The target is a bacterial DUF4926 domain-containing protein, with this sequence: MKTLDVVALVKDCPEEGLRRGQVGTVVDAPSPGVYLVEFADIGGEPYAFLMAPETDLLVLHHRPALKVA

The starting binder was an antibody Fv: VH: EVQLVESGGGLVQPGGSLRLSCAASGFTFDYRYMNWVRQAPGKGLEWVGEIKVKVEGGTTHYAESVKGRFTISRDDSKNSLYLQMNSLKTEDTAVYYCARTKYGLSSSRRYYRILDPWGQGTTVTVSS VL: DIVMTQTPLSLSVTPGQPASISCKSSQSLLDKKGRTGLNWVLQKPGQSPQRLIYEVSNRDSGVPDRFSGSGSGTDFTLKISRVEAEDVGVYYCMQSLEGYTFGQGTKLEIK

Computed backbone of the complex, before any changes:
């Protein structure tokens, strides 16, 4: 997993207002196994920013503009 | 809402031990680095140490003034941060705060790291 | 460790007048990705510390625009364009490049 990977949460993070299956982009890796993820809406506007362990992220292998409602 | 509440402070003699707790709520605790910061009476803020997340091995970093005497730990199932203080000295007299490491995105799309929020603090007095 | 040095350590300011606080670090706070780990924290009387400014110049939510931060490398400044009674407290600069280190604090008082 590396910066600019598109990822999905594999569990709910209800206290951050995020659910399993929400899609974001890795923007940094402050240390091995931990990633900073930006979640953006369909218009590209960021609505959440989360530091998450790799074990709770799934790398998505698709075209770069995946949008999840 | 995000809350941090410290407890376990008290009066202890030099050479003694004390364990502080910090109860966290309102965020995914196991995703966050956590810190202890202290403030001696009438003095400024001094960072004590940081504990990382379990997936990184739960590693800790300490200020030189407390290395070998203080141990930071966490229990993610209880959303709790701890500070075990051994071999206490009068210089360790302070209000102890827990604080969360926060990563966020600025309006210029640069991300940052800071301590936010801070708890209310718990007082430790080391005196004969 | 990175040493943070604040000047002055105390300010007494007439309401409505400006205030300026300097912070110097023992080494550059610029990281390899172009970010500068310099922040300002305010501790009001009887309260726990609170975030004021992050990454040199970005105000935290709810911080009035009379507060501004500037600087680069090792030299940084916090300015208050018009001091108000609610601004009293101790201002700390803090580096977040390698762990955290605070300046000595600058006590702001109204005269």
């Amino acid at each position: 997993m590396k910066t600019l990977d598109v990822v999905a949460l594999v569990k709910d993070c209800p206290e951050e207002g995020l659910r399993r299956g929400q899609v974001g982009t890795v923007v940094d890796a402050p240390s091995p196994g931990v990633y900073l993820v930006e979640f953006a809406d369909i218009g590209g506007e960021p609505y959440a920013f989360l530091m998450a362990p790799e074990t709770d992220l799934l790398v998505l292998h698709h075209r770069p503009a995946l949008k999840v409602a | 809402e995000v809350q941090l509440v410290e407890s376990g402070g008290g009066l202890v003699q030099p050479g003694g031990s004390l364990r502080l707790s910090c109860a966290a709520s309102g965020f995914t605790f196991d995703y966050r680095y956590m810190n202890w910061v202290r403030q001696a009476p009438g003095k400024g803020l001094e960072w004590v140490g940081e504990i990382k997340v379990k997936v990184e091995g739960g590693t800790t970093h300490y200020a030189e003034s407390v290395k070998g005497r203080f141990t930071i730990s966490r229990d993610d199932s209880k959303n709790s941060l701890y500070l075990q203080m051994n071999s206490l000295k009068t210089e360790d007299t302070a209000v102890y705060y827990c604080a969360r490491t926060k990563y966020g995105l600025s309006s210029s799309r640069r991300y940052y790291r800071i301590l936010d929020p801070w708890g209310q603090g718990t007082t430790v007095t080391v005196s004969s | 460790d990175i040493v943070m040095t604040q000047t002055p350590l105390s300010l007494s300011v007439t309401p409505g007048q400006p205030a300026s606080i300097s912070c110097k670090s023992s080494q550059s706070l610029l990281d390899k990705k172009g970010r500068t780990g310099l922040n300002w924290v305010l501790q009001k009387p009887g309260q726990s510390p609170q975030r004021l400014i992050y990454e040199v110049s970005n105000r935290d939510s709810g911080v009035p625009d009379r507060f501004s931060g500037s600087g680069s490398g090792t030299d940084f400044t916090l300015k208050i364009s018009r001091v108000e009674a609610e601004d009293v407290g101790v201002y700390y600069c803090m580096q977040s490049l390698e762990g955290y280190t605070f300046g000595q604090g600058t006590k702001l008082e109204i005269k």

Residues are numbered sequentially along each chain rather than by an antibody scheme, and binder positions are labelled VH or VL. The modelled site centred on target strands bearing the hydrophobic V34, L36, F49, L50, M51, A52 and P53, accompanied by the acidic E16, D28, E38 and D56. All three VH CDR loops and CDR-L1 reached this surface.

Every structure here, and every verdict on whether a swap helped, harmed or preserved binding, came from computation rather than measurement. Each round made one swap in the parent sequence, meaning the best design up to that point.

## Round 1: VH Y31→D

VH Y31, in CDR-H1, lay against target K11, C13, L50, A52, P53 and D56 and hydrogen-bonded to D56. With aspartate there, the modelled interaction got much weaker. No reliable pose emerged. The swap probably removed a broad packing surface while putting negative charge beside target D56.

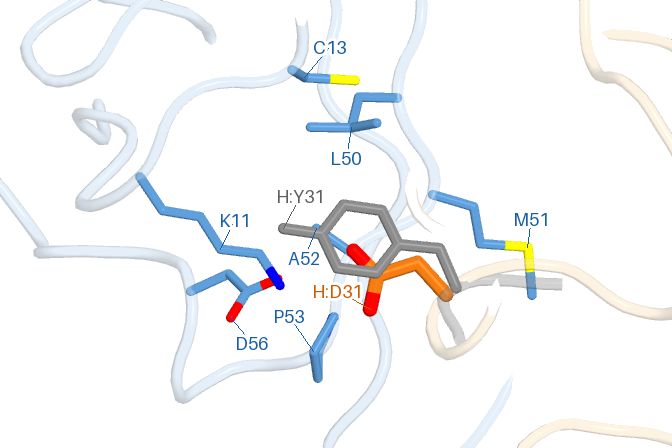
VH Y31→D, with the old side chain in gray, the new one in orange, and target residues including L50, P53 and D56 in blue. Here and below, any dashes link polar atoms that lie close in one sampled model; the text goes by what most predictions agree on, which may be fewer bonds.

## Round 2: VL R35→K

In CDR-L1, VL R35 formed a salt bridge with target D28. The lysine variant was predicted to bind more weakly. It could not be placed with confidence. Since the charge was preserved, arginine's longer reach or forked hydrogen-bonding tip may have mattered.

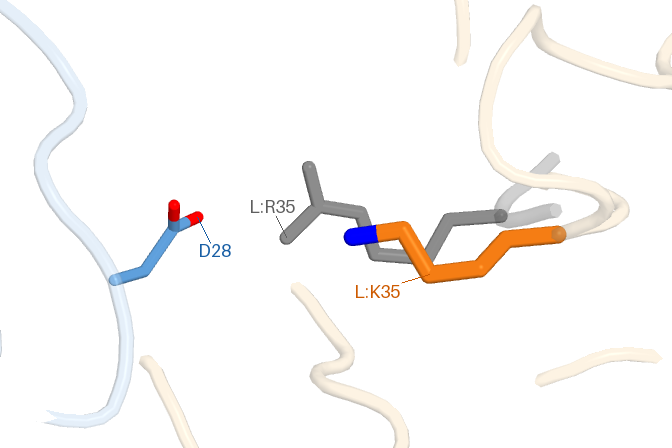
VL R35→K beside target D28.

## Round 3: VH T28→D

VH T28 tied CDR-H1 to E16, in a target helix, through hydrogen bonding that also involved backbone. The modelled interface deteriorated with aspartate. The new geometry was uncertain, but repulsion between neighbouring carboxylates is a plausible cause.

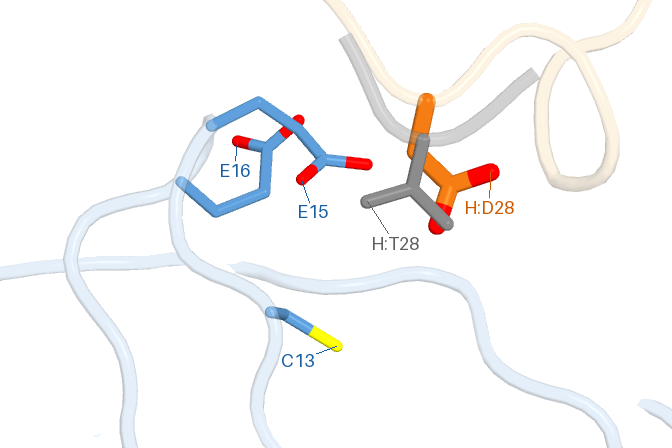
VH T28→D with target C13, E15 and E16.

## Round 4: VH F27→N

VH F27, also in CDR-H1, only grazed target E15 and E16. Asparagine left predicted binding about the same, and the parent sequence was retained.

The new residue hydrogen-bonded to the backbone of target E15 and rested against E16. Elsewhere, VH Y31 and R32 gained hydrogen bonds to the target backbone, while losses included the VH T28 backbone bond and the salt bridge from VH R109 to target E38. These changes may have cancelled out.

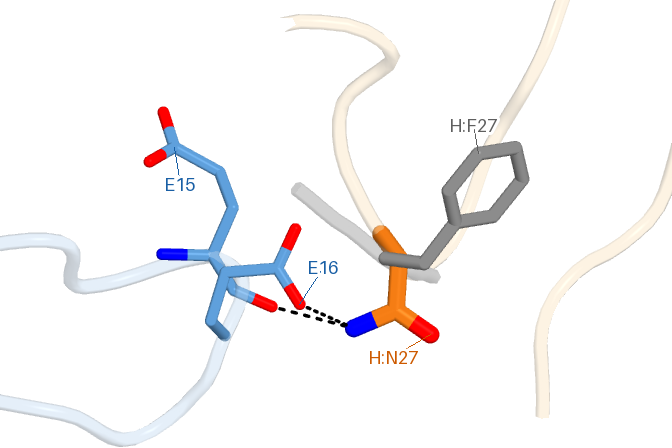
VH F27→N near target E15 and E16, with the old binder laid onto the new pose.

## Round 5: VH Y31→E

Glutamate replaced the tyrosine that sat against target L50, A52 and P53 and bonded to D56. This was predicted to destabilize the complex severely. The model found no convincing arrangement. Although longer than aspartate, glutamate presumably had the same problems: no ring, and a charge that target D56 repels.

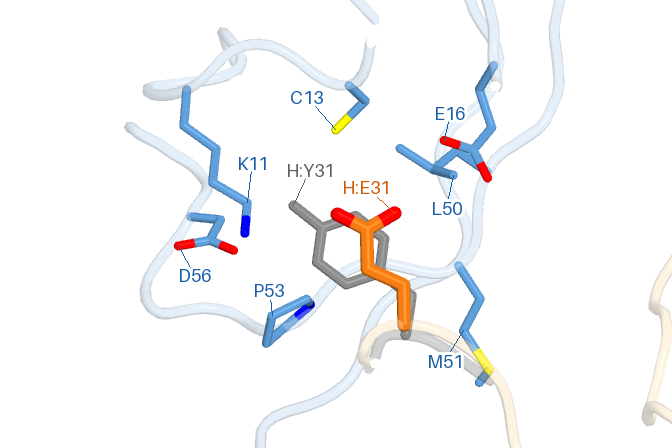
VH Y31→E laid onto the earlier design's pose, among target residues including L50, P53 and D56.

## Round 6: VH G104→I

VH G104, in CDR-H3, made only glancing contact with target F49. With isoleucine the design was predicted to bind more tightly, and it became the parent sequence.

Isoleucine scarcely reached target F49 either, so the contacts do not explain the gain. Glycine allows an unusually flexible backbone, and a branched side chain may have steadied the loop.

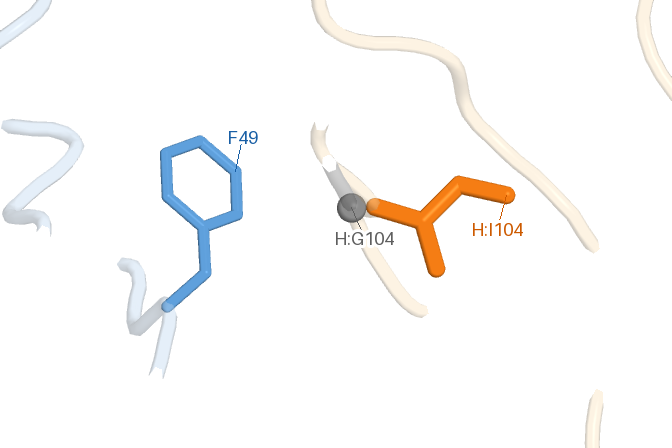
VH G104→I and target F49.

## Round 7: VH F27→H

In the new parent sequence, VH F27 just brushed target E15. Histidine made the design far less likely to bind, by the model. There was no dependable pose to explain why. Polarity alone seems an inadequate reason, since asparagine had been tolerated, albeit in an earlier parent sequence.

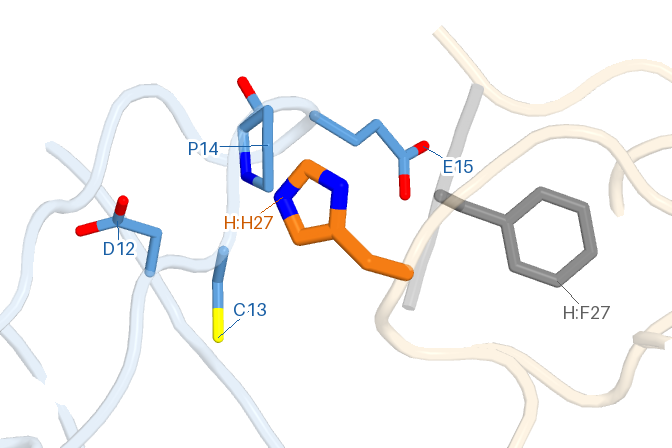
VH F27→H laid onto the earlier design's pose, near target D12, C13, P14 and E15.

## Round 8: VH S108→R

VH S108, in CDR-H3, had no consistent contact with the target. The modelled interaction got stronger with arginine, and the swap was carried forward.

Arginine found no steady partner either, although VH T28 now also packed against target E16. Long-range attraction to the acidic target or an altered loop shape could account for the gain, but the contacts leave this open.

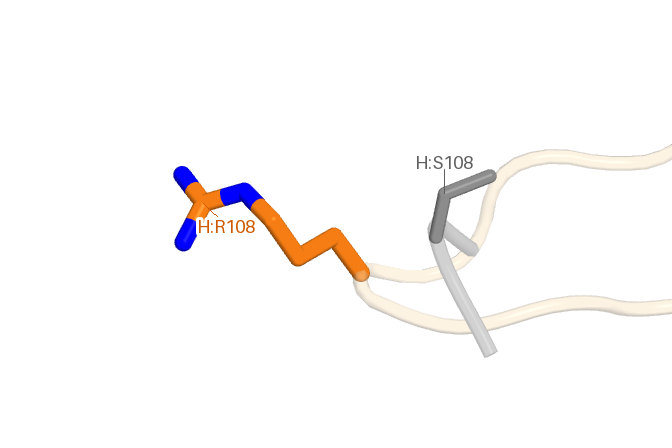
VH S108→R, with no target residue close enough to be drawn.

## Round 9: VH E56→Q

In CDR-H2, VH E56 hydrogen-bonded to target S31 and leaned on V34. On changing it to glutamine, the modelled interface deteriorated sharply. No trustworthy pose remained. The two side chains are nearly the same shape, which suggests that the charged carboxylate mattered, perhaps as a stronger acceptor for the serine hydroxyl.

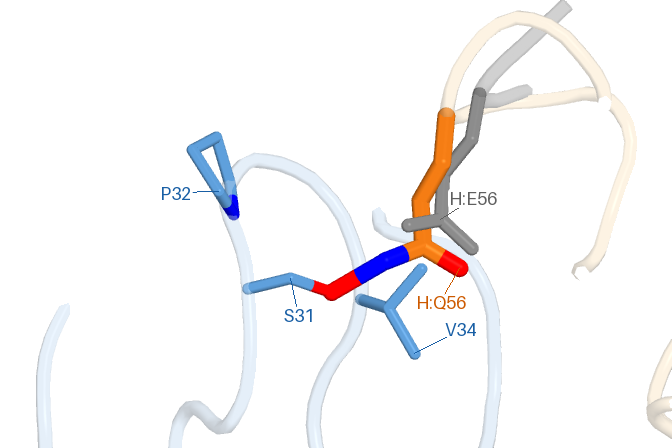
VH E56→Q with target S31, P32 and V34.

## Round 10: VH F27→R

Arginine took the place of VH F27, which was skimming target E15 and E16. The variant was predicted to bind much more weakly. Its placement was unresolved, leaving the cause unclear. Nearby acids were apparently not enough to make a positive charge useful here.

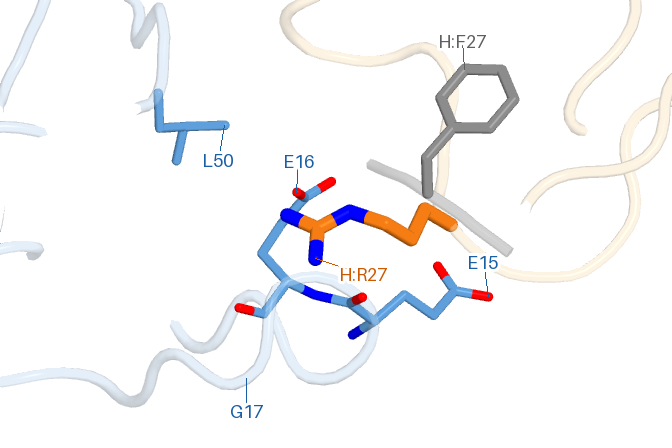
VH F27→R laid onto the earlier design's pose, near target E15, E16, G17 and L50.

## Round 11: VH T28→P

By now VH T28 both packed against target E16 and hydrogen-bonded to it, partly through backbone. Proline was predicted to destabilize the complex greatly. The model settled on no clear pose. Proline lacks both a backbone NH and a hydroxyl, so it probably could not keep those bonds, and its ring may have distorted the loop.

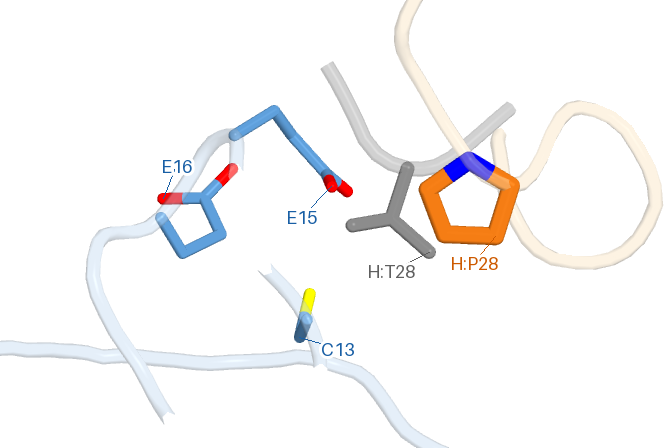
VH T28→P beside target C13, E15 and E16.

## Round 12: VH R32→F

In this parent sequence, VH R32 of CDR-H1 formed a salt bridge with target E16. The modelled interface improved with phenylalanine, and this variant became the parent sequence.

The ring packed against target E16 and L50, while VH D30 and Y31 lost their contacts with target K11. Covering hydrophobic surface was probably worth more than the lost salt bridges, which often contribute little when exposed to water.

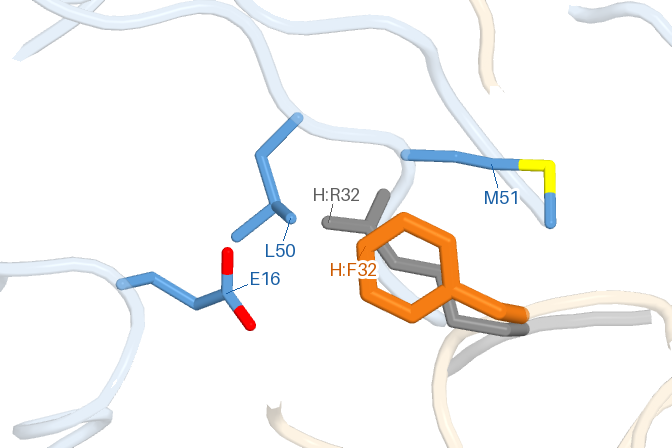
VH R32→F with target E16, L50 and M51.

## Round 13: VH Y31→T

VH Y31 still nestled against target C13, L50, A52 and P53 and bonded to D56. By the model, the threonine variant was much less likely to bind. Its contacts could not be assigned reliably. Threonine is uncharged and keeps a hydroxyl, so the likeliest problem shared with the acidic swaps was loss of the ring's bulk and reach.

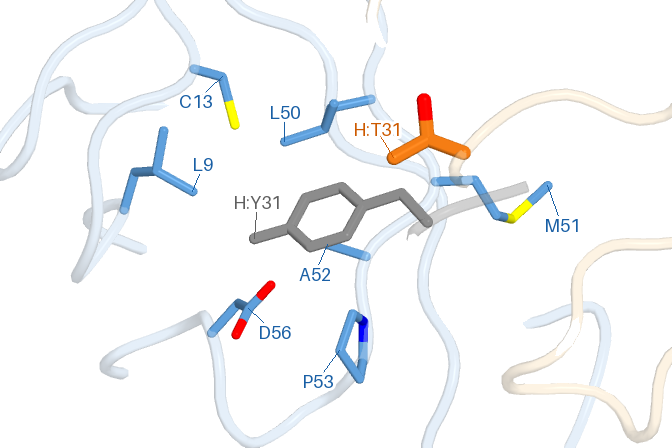
VH Y31→T among target residues including C13, L50, P53 and D56.

## Round 14: VH F27→R

This swap recurred in a parent sequence that now carried VH F32, with VH F27 still lightly touching target E15 and E16. The modelled interaction again got much weaker.

This time there was a pose to inspect. Arginine made a salt bridge with target D12, backbone hydrogen bonds with K11 and E15, and contact with P14. However, VH T28 lost its whole hold on target E16 and lay against C13 instead. The new contacts, including some elsewhere, apparently could not repay that loss.

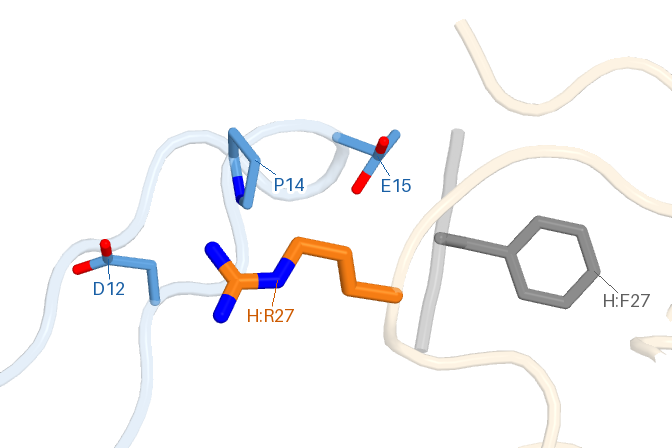
VH F27→R near target D12, P14 and E15, with the old binder laid onto the new pose.

## Round 15: VH V53→L

VH V53, in CDR-H2, only just reached target V34 and M51. Predicted binding was essentially unchanged with leucine, so the swap was not kept. The longer side chain packed against both residues, and VH D30 regained its salt bridge with target K11. The cost of accommodating leucine may have offset these additions.

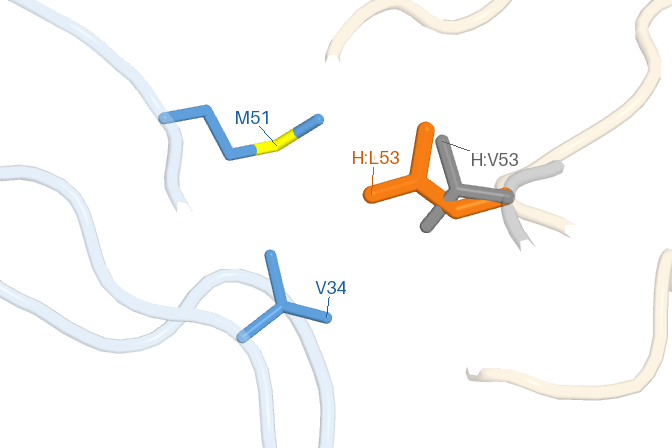
VH V53→L with target V34 and M51.

## Round 16: VH L105→A

VH L105, in CDR-H3, rested on target E38 and F49. Trimming it to alanine gave a design predicted to bind more weakly.

Alanine touched target P46 and F49 but no longer E38. Despite some new contacts elsewhere, VH T28 lost a hydrogen bond to target E16, and VH Y103 left target P30. The smaller side chain probably filled the space less well and let the binder shift.

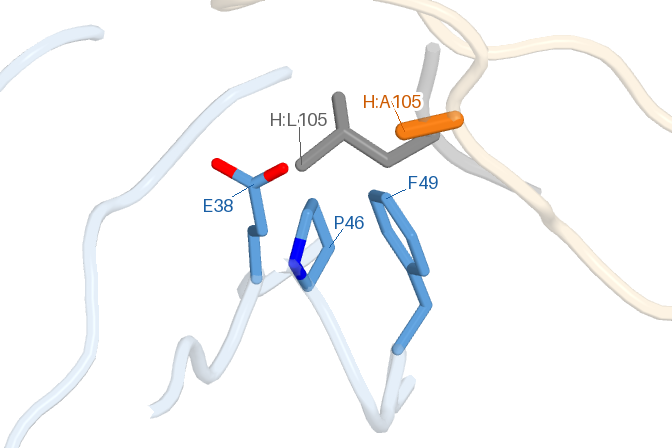
VH L105→A near target E38, P46 and F49, with the old binder laid onto the new pose.

## Round 17: VH Y33→R

VH Y33, in CDR-H1, hydrogen-bonded to target S31 and lay against M51. With arginine the modelled interaction stayed about as strong, and the parent sequence stood.

Arginine only grazed target P30, S31 and M51. New packing of VH Y31 against target K11, and of VH V53 against target M51, may have compensated.

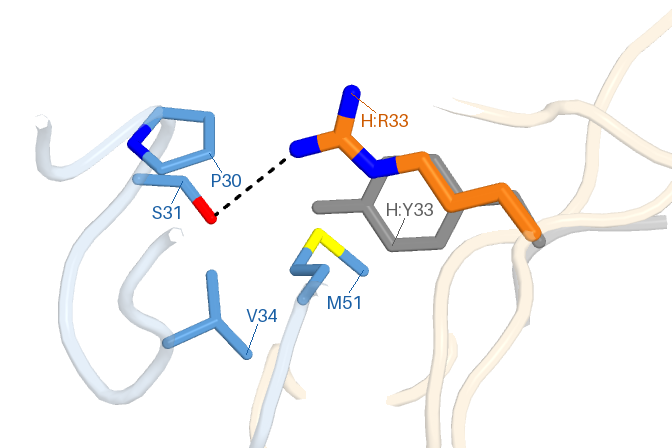
VH Y33→R with target P30, S31, V34 and M51.

## The resulting design

The best design came from round 12 and carried VH R32→F/G104→I/S108→R. It was predicted to bind far more tightly than the start, with a confidently modelled interface.

Its sequence was: VH: EVQLVESGGGLVQPGGSLRLSCAASGFTFDYFYMNWVRQAPGKGLEWVGEIKVKVEGGTTHYAESVKGRFTISRDDSKNSLYLQMNSLKTEDTAVYYCARTKYILSSRRRYYRILDPWGQGTTVTVSS VL: DIVMTQTPLSLSVTPGQPASISCKSSQSLLDKKGRTGLNWVLQKPGQSPQRLIYEVSNRDSGVPDRFSGSGSGTDFTLKISRVEAEDVGVYYCMQSLEGYTFGQGTKLEIK

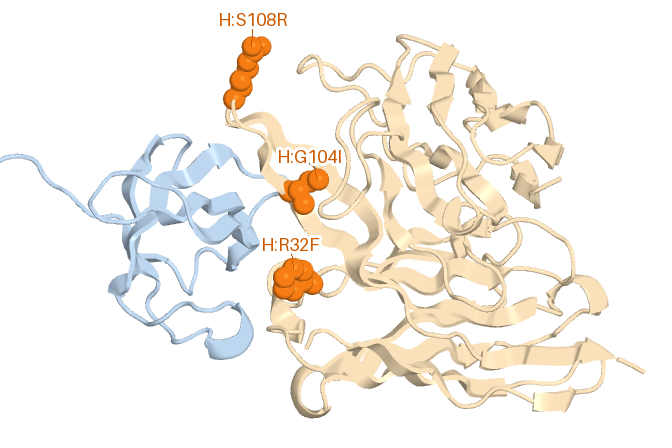
The whole final complex, with the target in pale blue, the binder in pale orange and the side chains that differ from the start as orange spheres.

## What this target wants

The predictions favor large hydrophobic side chains over the target's strands. These include tyrosine at VH 31, reaching target L50, P53 and D56, phenylalanine at VH 32 beside target L50, and leucine at VH 105 against target F49. VH Y103 and Y111 also covered this surface but were never varied.

Among polar contacts, they favor threonine at VH 28 for target E16 and glutamate at VH 56 for target S31. Arginine was preferred to lysine at VL 35, although its salt bridge did not appear in the final interface. There, the untested VL K33 and VH R109 paired with target D28 and E38, respectively. In CDR-H3, the model also favors VH I104 and R108 despite their having little or no direct contact.

By the model, the swaps to avoid are acidic or small residues at VH 31, aspartate or proline at VH 28, glutamine at VH 56, alanine at VH 105, and histidine or arginine at VH 27. VH F27→N, Y33→R and V53→L were each tolerated without benefit. Overall, the predictions favor preserving the CDR-H1 hold on target E16 and the L50 patch over simply adding contacts around it.